# An antibody Fv against an ArsR/SmtB family transcription factor

The starting design was an antibody Fv set against the helices, strands and loops of an ArsR/SmtB family transcription factor from Fructobacillus.

Target: MDKVTRAELVQLFKILASEKRLAILDKLSNRAYTVNELGEELQIEQSVLSHQLRRLRDEQVVQIEKTGRQVHYMLKDEHLSDLLDSAMDHGKHVTRQPI

Starting design: VH: DVQLQESGPSLVKPSQTLSLTCSVTGDSGTTEYWSWIRKFPGNRLEYMGYVWNDGSTAYNPSLKSRISITRDTSKNQYYLDLNSVTTEDTATYYCANSYGDYWGQGTLVTVSA VL: DIVLTQSPATLSVTPGNSVSLSCRASQSVSIFLHWYQQKSHESPRLLIKYATALSSGIPSRFRGRGRGTRFRLSINSVETEDFGMYFCQQFKSEHHTFGGGTKLEIK

Folding the sequences together gives this model.
């Protein structure tokens, strides 16, 4: 892995290291959402949610697409979707149970 | 959950205005607009238009000269007015929320002399 | 206007078999396409939203796929309750449109 790729991966994992951003990305891994839908389903205040979505968009993790006057947020590409799905599956298997 | 129900006349004469009411009960959630859709004999669906929560509208271009969709927020009701009807406007009329997961039962309107 | 062309117009199937329904858009609608089922004397029922997402309460034998101009609805192991009309609907443009429908009937 070259230095440029490693640096970009570090930035990606820094952006993903947030409970709020992971919750948002979990929703977006299933489909596109409007801000209103995300706020209602995640119980996040609009100003906080808008800030988080801007950070994700600036870091190329999410993108937008307009449908008339509505703005829909979605994952930037399917590689991110695959990565998030794998990480979430791993997280579901991780338990702190003694053997 | 939200419930929608259409009401209005089942028979309208040609050249008259077809007027329908959609009554909304329950929790509208994050619904942003409310739609009118009709089904013609022969199972063809037509999206007629919709009204946003702020009262602005979007209309099917083929109906734009004859259609009006309005709302009364104090009554939680949405209205369809279709002017200058002909027998070709005979259809079952539905109201639905923006997500398309809640629909009224539909009301058959016949346009006949 | 964005025209949605559904094919076939009628599809006859024996319960237990699987089917696939087609919806083609005259221009890209990205992922902004829904699938509805309408049985006789009922209102439309949302099956698939955003081309691929299963709507709440819909059985997992329904699956949507596609993007852009080509979409498909698959039903694995068709059940007797699945017979009826199926419509695609785009909401990419401000003027929302429906496809002409596919009638799914018992063979």
């Amino acid at each position: 892995m070259d230095k440029v790729t490693r640096a970009e991966l570090v930035q990606l994992f820094k952006i993903l290291a947030s409970e709020k951003r992971l919750a948002i990305l979990d929703k977006l891994s299933n489909r596109a959402y409007t801000v209103n839908e995300l706020g209602e389903e995640l119980q996040i205040e609009q100003s906080v949610l808008s800030h988080q979505l801007r950070r994700l968009r600036d870091e190329q993790v999410v993108q937008i697409e307009k449908t008339g006057r509505q703005v829909h947020y979605m994952l930037k590409d399917e590689h991110l979707s695959d990565l998030l799905d794998s990480a979430m599956d791993h997280g579901k298997h991780v338990t702190r149970q003694p053997i | 959950d939200v419930q929608l129900q259409e009401s209005g006349p089942s028979l309208v004469k040609p050249s008259q205005t077809l007027s329908l009411t959609c009554s909304v009960t329950g929790d509208s959630g994050t619904t942003e607009y409310w739609s009118w859709i009709r089904k013609f004999p022969g199972n063809r669906l037509e999206y007629m238009g919709y009204v946003w929560n702020d009262g602005s509208t979007a209309y099917n271009p083929s109906l734009k000269s004859r259609i009006s969709i309005t709302r009364d927020t104090s009554k939680n009701q949405y209205y369809l007015d279709l002017n200058s009807v002909t027998t070709e406007d005979t259809a079952t009329y539905y109201c639905a929320n923006s997500y398309g997961d809640y629909w009224g039962q539909g009301t058959l309107v016949t346009v006949s002399a | 206007d964005i025209v949605l062309t559904q094919s076939p117009a009628t599809l006859s199937v024996t319960p237990g078999n699987s089917v696939s329904l087609s919806c083609r858009a005259s221009q890209s609608v990205s992922i902004f396409l829904h699938w509805y089922q309408q049985k006789s004397h009922e209102s439309p029922r949302l099956l698939i939203k955003y081309a691929t997402a299963l709507s709440s309460g819909i059985p997992s034998r329904f699956r949507g796929r596609g993007r852009g101009t080509r979409f498909r609805l698959s039903i694995n192991s068709v059940e007797t309750e699945d017979f009826g009309m199926y419509f695609c609907q785009q909401f990419k443009s401000e003027h929302h449109t429906f496809g002409g429908g596919t009638k799914l009937e018992i063979k």

Its heavy chain lay against target N36, E37, E40, R69 and Q70, while its light chain covered target R31, A32 and a strand surface including E65, T67, H72 and M74. Numbering is sequential along each chain. All structures and binding effects here came from a prediction model, not from laboratory tests. Each variant was compared with the parent sequence, the best design up to that point.

## CDR-H2 and the target's R69 loop

Heavy-chain W52Y replaced a tryptophan that rested on target R69 and Q70. The variant ranked about level with the parent sequence and was not kept. The smaller ring held R69 but lost Q70, a loss perhaps offset by new CDR-H1 hydrogen bonds to target T34, N36 and E40.

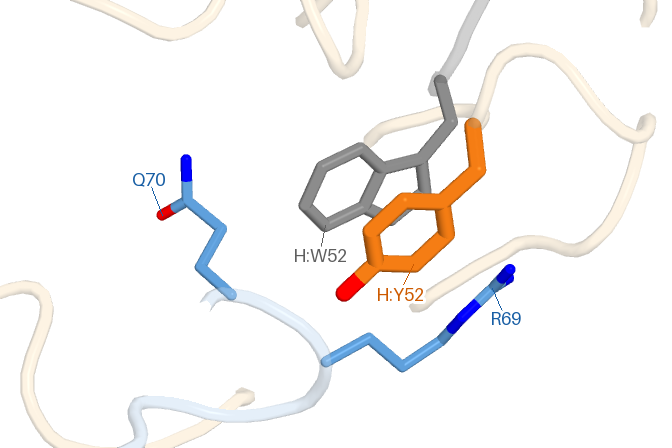
Heavy-chain W52Y beside target R69 and Q70, with the old side chain gray, the new one orange and target residues blue. In every panel, a dashed line is a polar contact in that particular model; the discussion ignores those that don't recur across predictions.

Heavy-chain S56Y changed a serine that hydrogen-bonded to target R69. By the model, this variant was more likely to bind, and it became the parent sequence. The tyrosine packed against R69, probably because a ring offers arginine's flat guanidinium group a broad surface. Heavy-chain Y99 also gained a hydrogen bond to target T34.

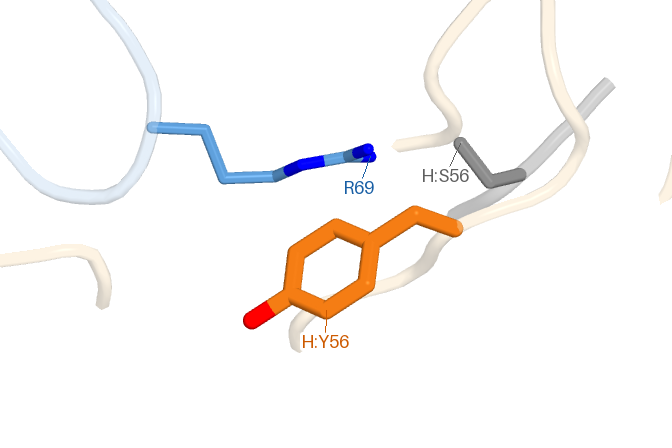
Heavy-chain S56Y with target R69.

## The light chain around target R31

Light-chain K49Y removed a framework lysine whose positive charge sat near that of target R31. The variant ranked far worse. The model could not place the antibody with confidence, leaving no contacts to interpret; the ring may have been too bulky.

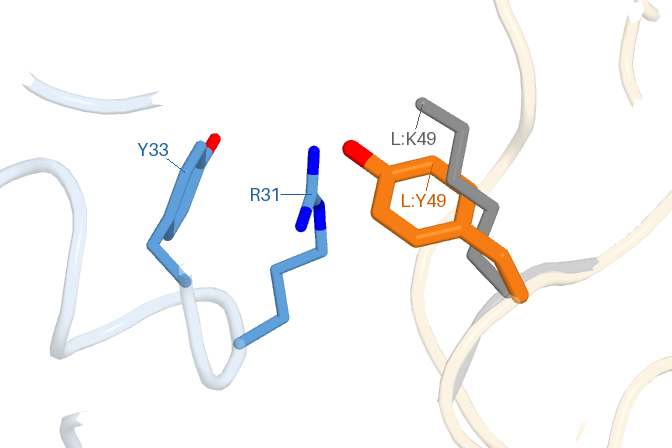
Light-chain K49Y laid onto the parent sequence's pose, with target R31 and Y33.

Light-chain K49W put tryptophan in place of that same lysine beside target R31. This variant was much less likely to bind, by the model, and also lacked a reliable pose. Both rings removed the like charge, so any benefit was presumably outweighed by their size or shape.

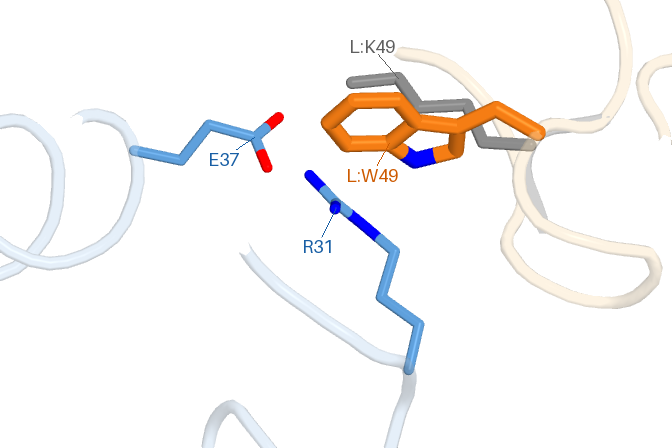
Light-chain K49W laid onto the parent sequence's pose, with target R31 and E37.

Light-chain Y50Q changed a CDR-L2 tyrosine that touched target R31, A32 and H72 and hydrogen-bonded to the histidine. The ranking hardly moved, and the tyrosine stayed. Glutamine lost H72 but still packed on R31 and A32, and its new hydrogen bond to the A32 backbone may have compensated.

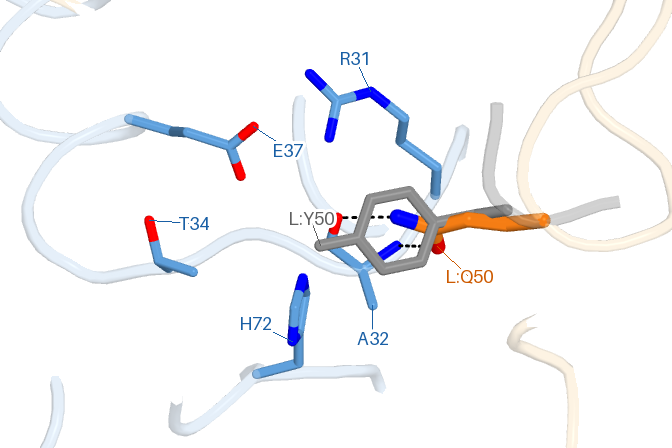
Light-chain Y50Q among target R31, A32 and H72.

Light-chain Y50S put a much shorter side chain between those same target residues. It ranked far worse. Serine touched only R31, apparently lacking the reach to fill the site or make either hydrogen bond.

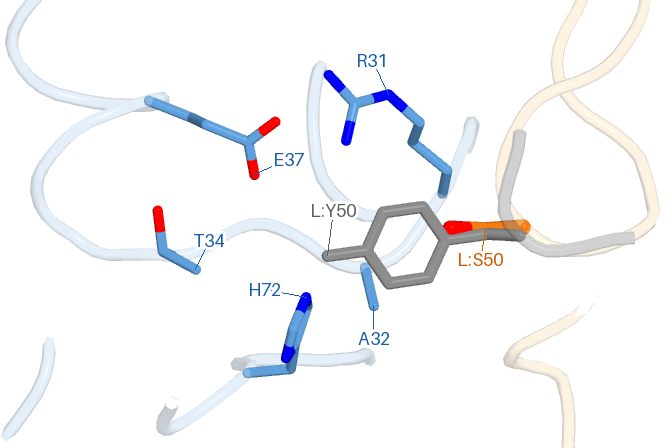
Light-chain Y50S near target R31, A32 and H72.

## Contacts from the N36 helix to the E65 strand

Heavy-chain Y33L/Y56D replaced one tyrosine that grazed target Q70 and another that lay against target R69. The pair ranked worse. The leucine made no lasting contact, while the aspartate formed a salt bridge with R69. An exposed ion pair may be worth less here than ring packing, although the leucine could also have been responsible.

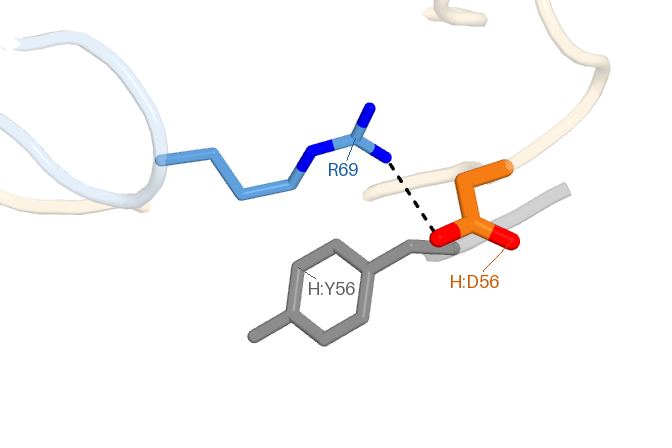
Heavy-chain Y56D with target R69.

Heavy-chain E32G was combined with light-chain K92T. The glutamate had hydrogen-bonded to target N36 and Q70, and the lysine had formed a salt bridge with target E65. By the model, binding became less likely. Glycine only brushed N36, and threonine scarcely reached target K66 and T67. The lost polar contacts probably mattered, but their shares could not be separated.

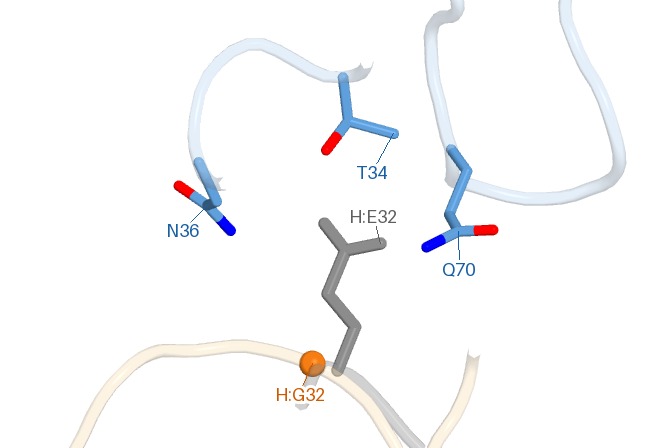
Heavy-chain E32G near target T34, N36 and Q70.

Heavy-chain T30R came with light-chain I31V. The threonine had packed on target N36 and E40, the isoleucine on target M74. This variant ranked better and became the parent sequence. Arginine kept both contacts, added target G39 and made a backbone hydrogen bond to E40, while valine lost steady contact. A long, positive side chain plausibly suited this acidic helix, though neither change was tested alone.

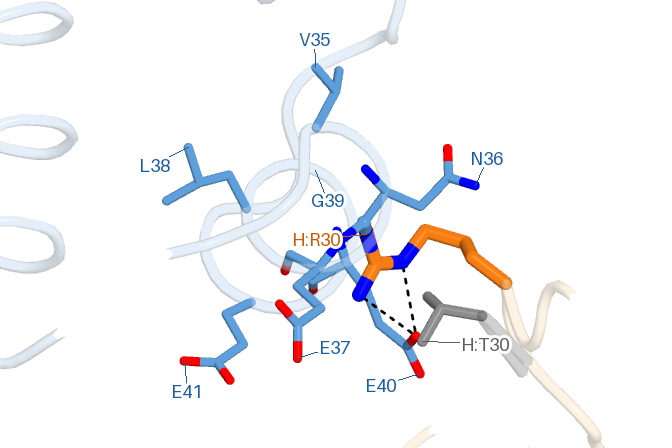
Heavy-chain T30R along the target helix carrying N36, G39 and E40.

Light-chain S30D/K49V replaced a serine hydrogen-bonded to target E65 and the lysine lying against target R31. The model rated this variant more likely to bind, and both changes were carried forward. Valine packed on R31 without a like charge or a ring's bulk, whereas aspartate put negative charge near E65. That makes valine the likelier contributor, though only by inference. Elsewhere, light-chain F91 reached target H72, and heavy-chain S28 and Y99 hydrogen-bonded to target E40 and T34, respectively.

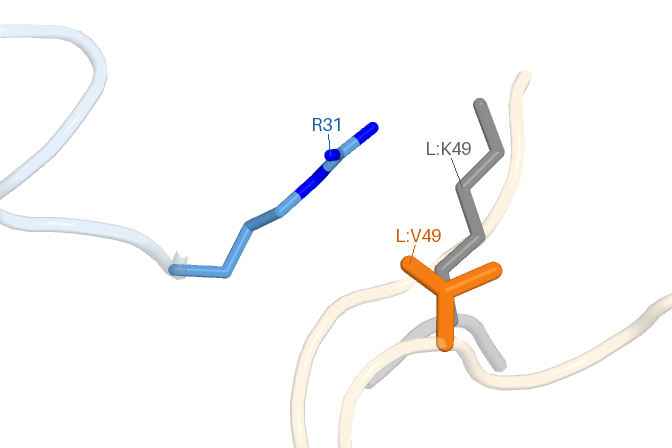
Light-chain K49V with target R31.

Heavy-chain E32H/W52Y changed the glutamate hydrogen-bonded to target Q70 and the tryptophan against target R69 and Q70. The combination ranked far worse. Histidine bonded to target T34, N36 and Q70, and tyrosine touched only R69, while heavy-chain S28 lost target E40 and heavy-chain R30 lost N36. Since W52Y alone had been neutral in an earlier parent sequence, the histidine or the pairing may have unsettled CDR-H1 despite the added bonds.

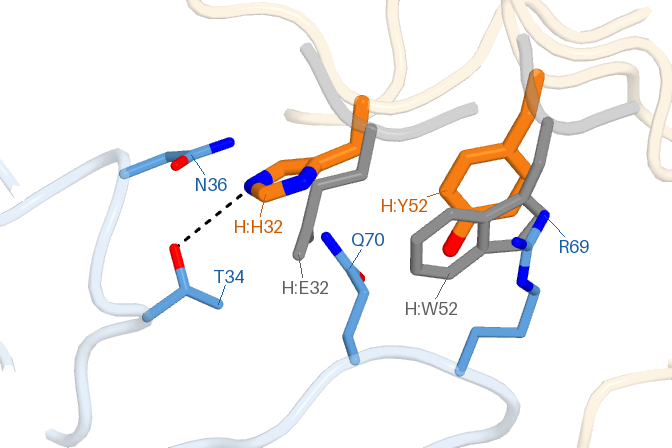
Heavy-chain E32H/W52Y with target T34, N36, R69 and Q70.

## The edge of CDR-L2

Light-chain A53F enlarged an alanine that touched target R31. The variant was about as likely to bind, by the model, and was set aside. The ring added contact with target N30, but extra surface at this edge seemed to count for little.

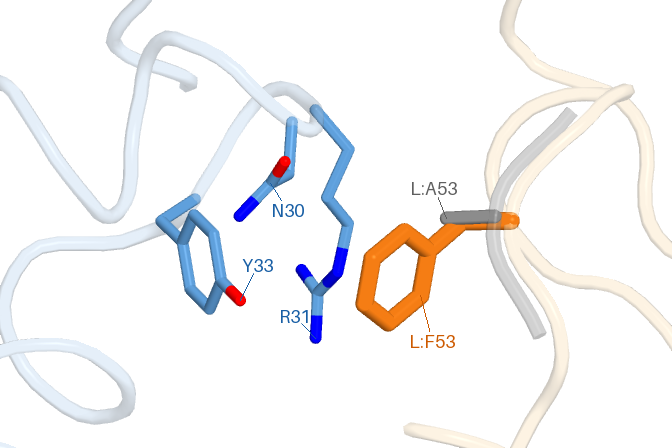
Light-chain A53F beside target N30 and R31.

Light-chain T52A trimmed a threonine with no persistent target contact. The ranking was essentially unchanged, and the threonine stayed. Alanine made no steady contact either, consistent with a position outside the interface.

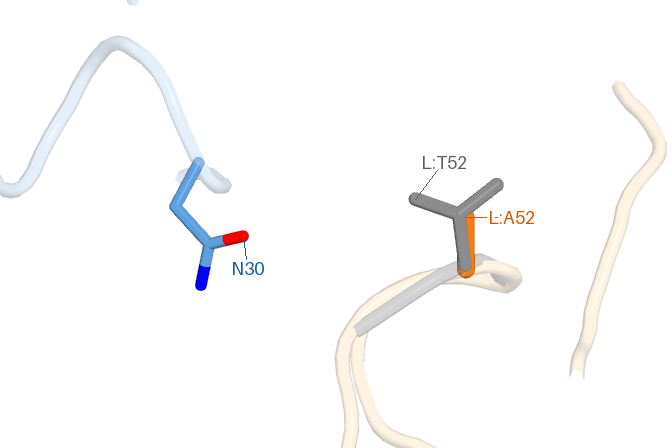
Light-chain T52A near target N30.

## Aromatic contacts across both chains

Heavy-chain Y56N/Y99E replaced the tyrosine on target R69 and the CDR-H3 tyrosine that packed on target T34 and E37 and hydrogen-bonded to T34. By the model, this variant was far less likely to bind. Asparagine still touched R69, but glutamate lost T34 and only skimmed E37, and heavy-chain R30 lost its salt bridge with target E40. Losing both rings and bringing an acid near E37 could each have contributed.

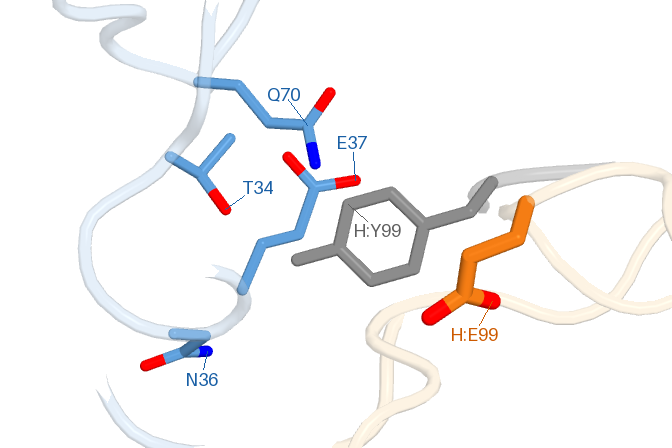
Heavy-chain Y99E near target T34, N36, E37 and Q70.

Heavy-chain Y99F with light-chain F32Y removed the hydroxyl bonded to target T34 and added one to a ring lying on target E65, T67 and H72. The result ranked far worse. Heavy-chain F99 touched target R31 and E37 but lost T34. Light-chain Y32 kept its packing and hydrogen-bonded to E65, while light-chain F91 lost H72. The missing hydroxyl, crowding by the added one, or both might explain the drop.

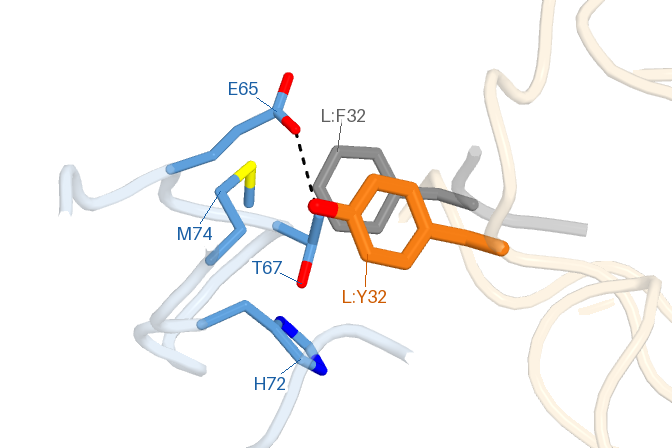
Light-chain F32Y with target E65, T67, H72 and M74.

Light-chain Y50F removed the hydroxyl from the tyrosine that packed on target R31, A32 and H72 and bonded to H72. It ranked worse. The ring kept its packing, but the hydrogen bond disappeared, as did some CDR-H1 contacts. Together with the glutamine and serine variants, this suggested that the position needs both reach and a polar group.

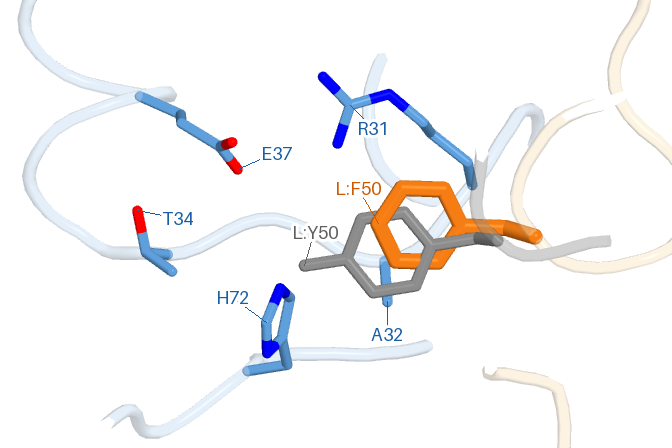
Light-chain Y50F among target R31, A32 and H72.

## The resulting interface

The best design carried heavy-chain T30R/S56Y and light-chain S30D/I31V/K49V. It ranked far better than the starting design, and its interface was predicted with confidence.

Final design: VH: DVQLQESGPSLVKPSQTLSLTCSVTGDSGRTEYWSWIRKFPGNRLEYMGYVWNDGYTAYNPSLKSRISITRDTSKNQYYLDLNSVTTEDTATYYCANSYGDYWGQGTLVTVSA VL: DIVLTQSPATLSVTPGNSVSLSCRASQSVDVFLHWYQQKSHESPRLLIVYATALSSGIPSRFRGRGRGTRFRLSINSVETEDFGMYFCQQFKSEHHTFGGGTKLEIK

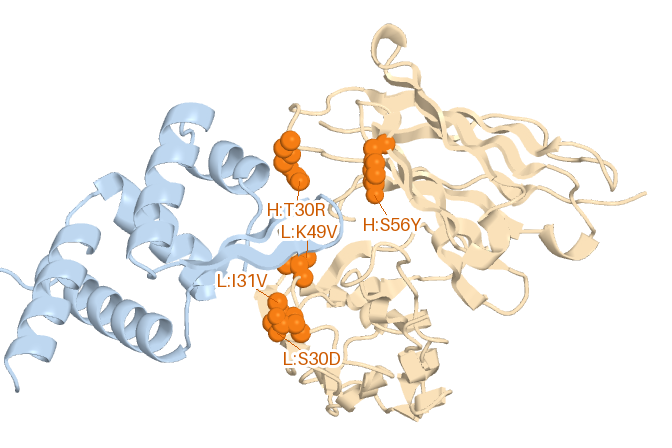
The final complex, with the target pale blue, the binder pale orange and side chains that differ from the start as orange spheres.

On the heavy chain, the predictions favored aromatic packing against target R69, most clearly from Y56, alongside W52 and a salt bridge from D54. Judging from paired changes, they also favored arginine at heavy-chain 30 against target N36 and E40, glutamate at 32 for target Q70, and tyrosine at 99 over target T34 and E37.

On the light chain, they favored a long, hydrogen-bonding side chain at 50, tyrosine or glutamine, beside target R31 and A32. Less certainly, they favored a small, uncharged residue at 49 and phenylalanine at 32 on the target's strands. Light-chain 52 and 53 were indifferent to the changes tried.

By these predictions, a binder should avoid large rings at light-chain 49, serine or phenylalanine at light-chain 50, and new polar contacts that come at the expense of established packing.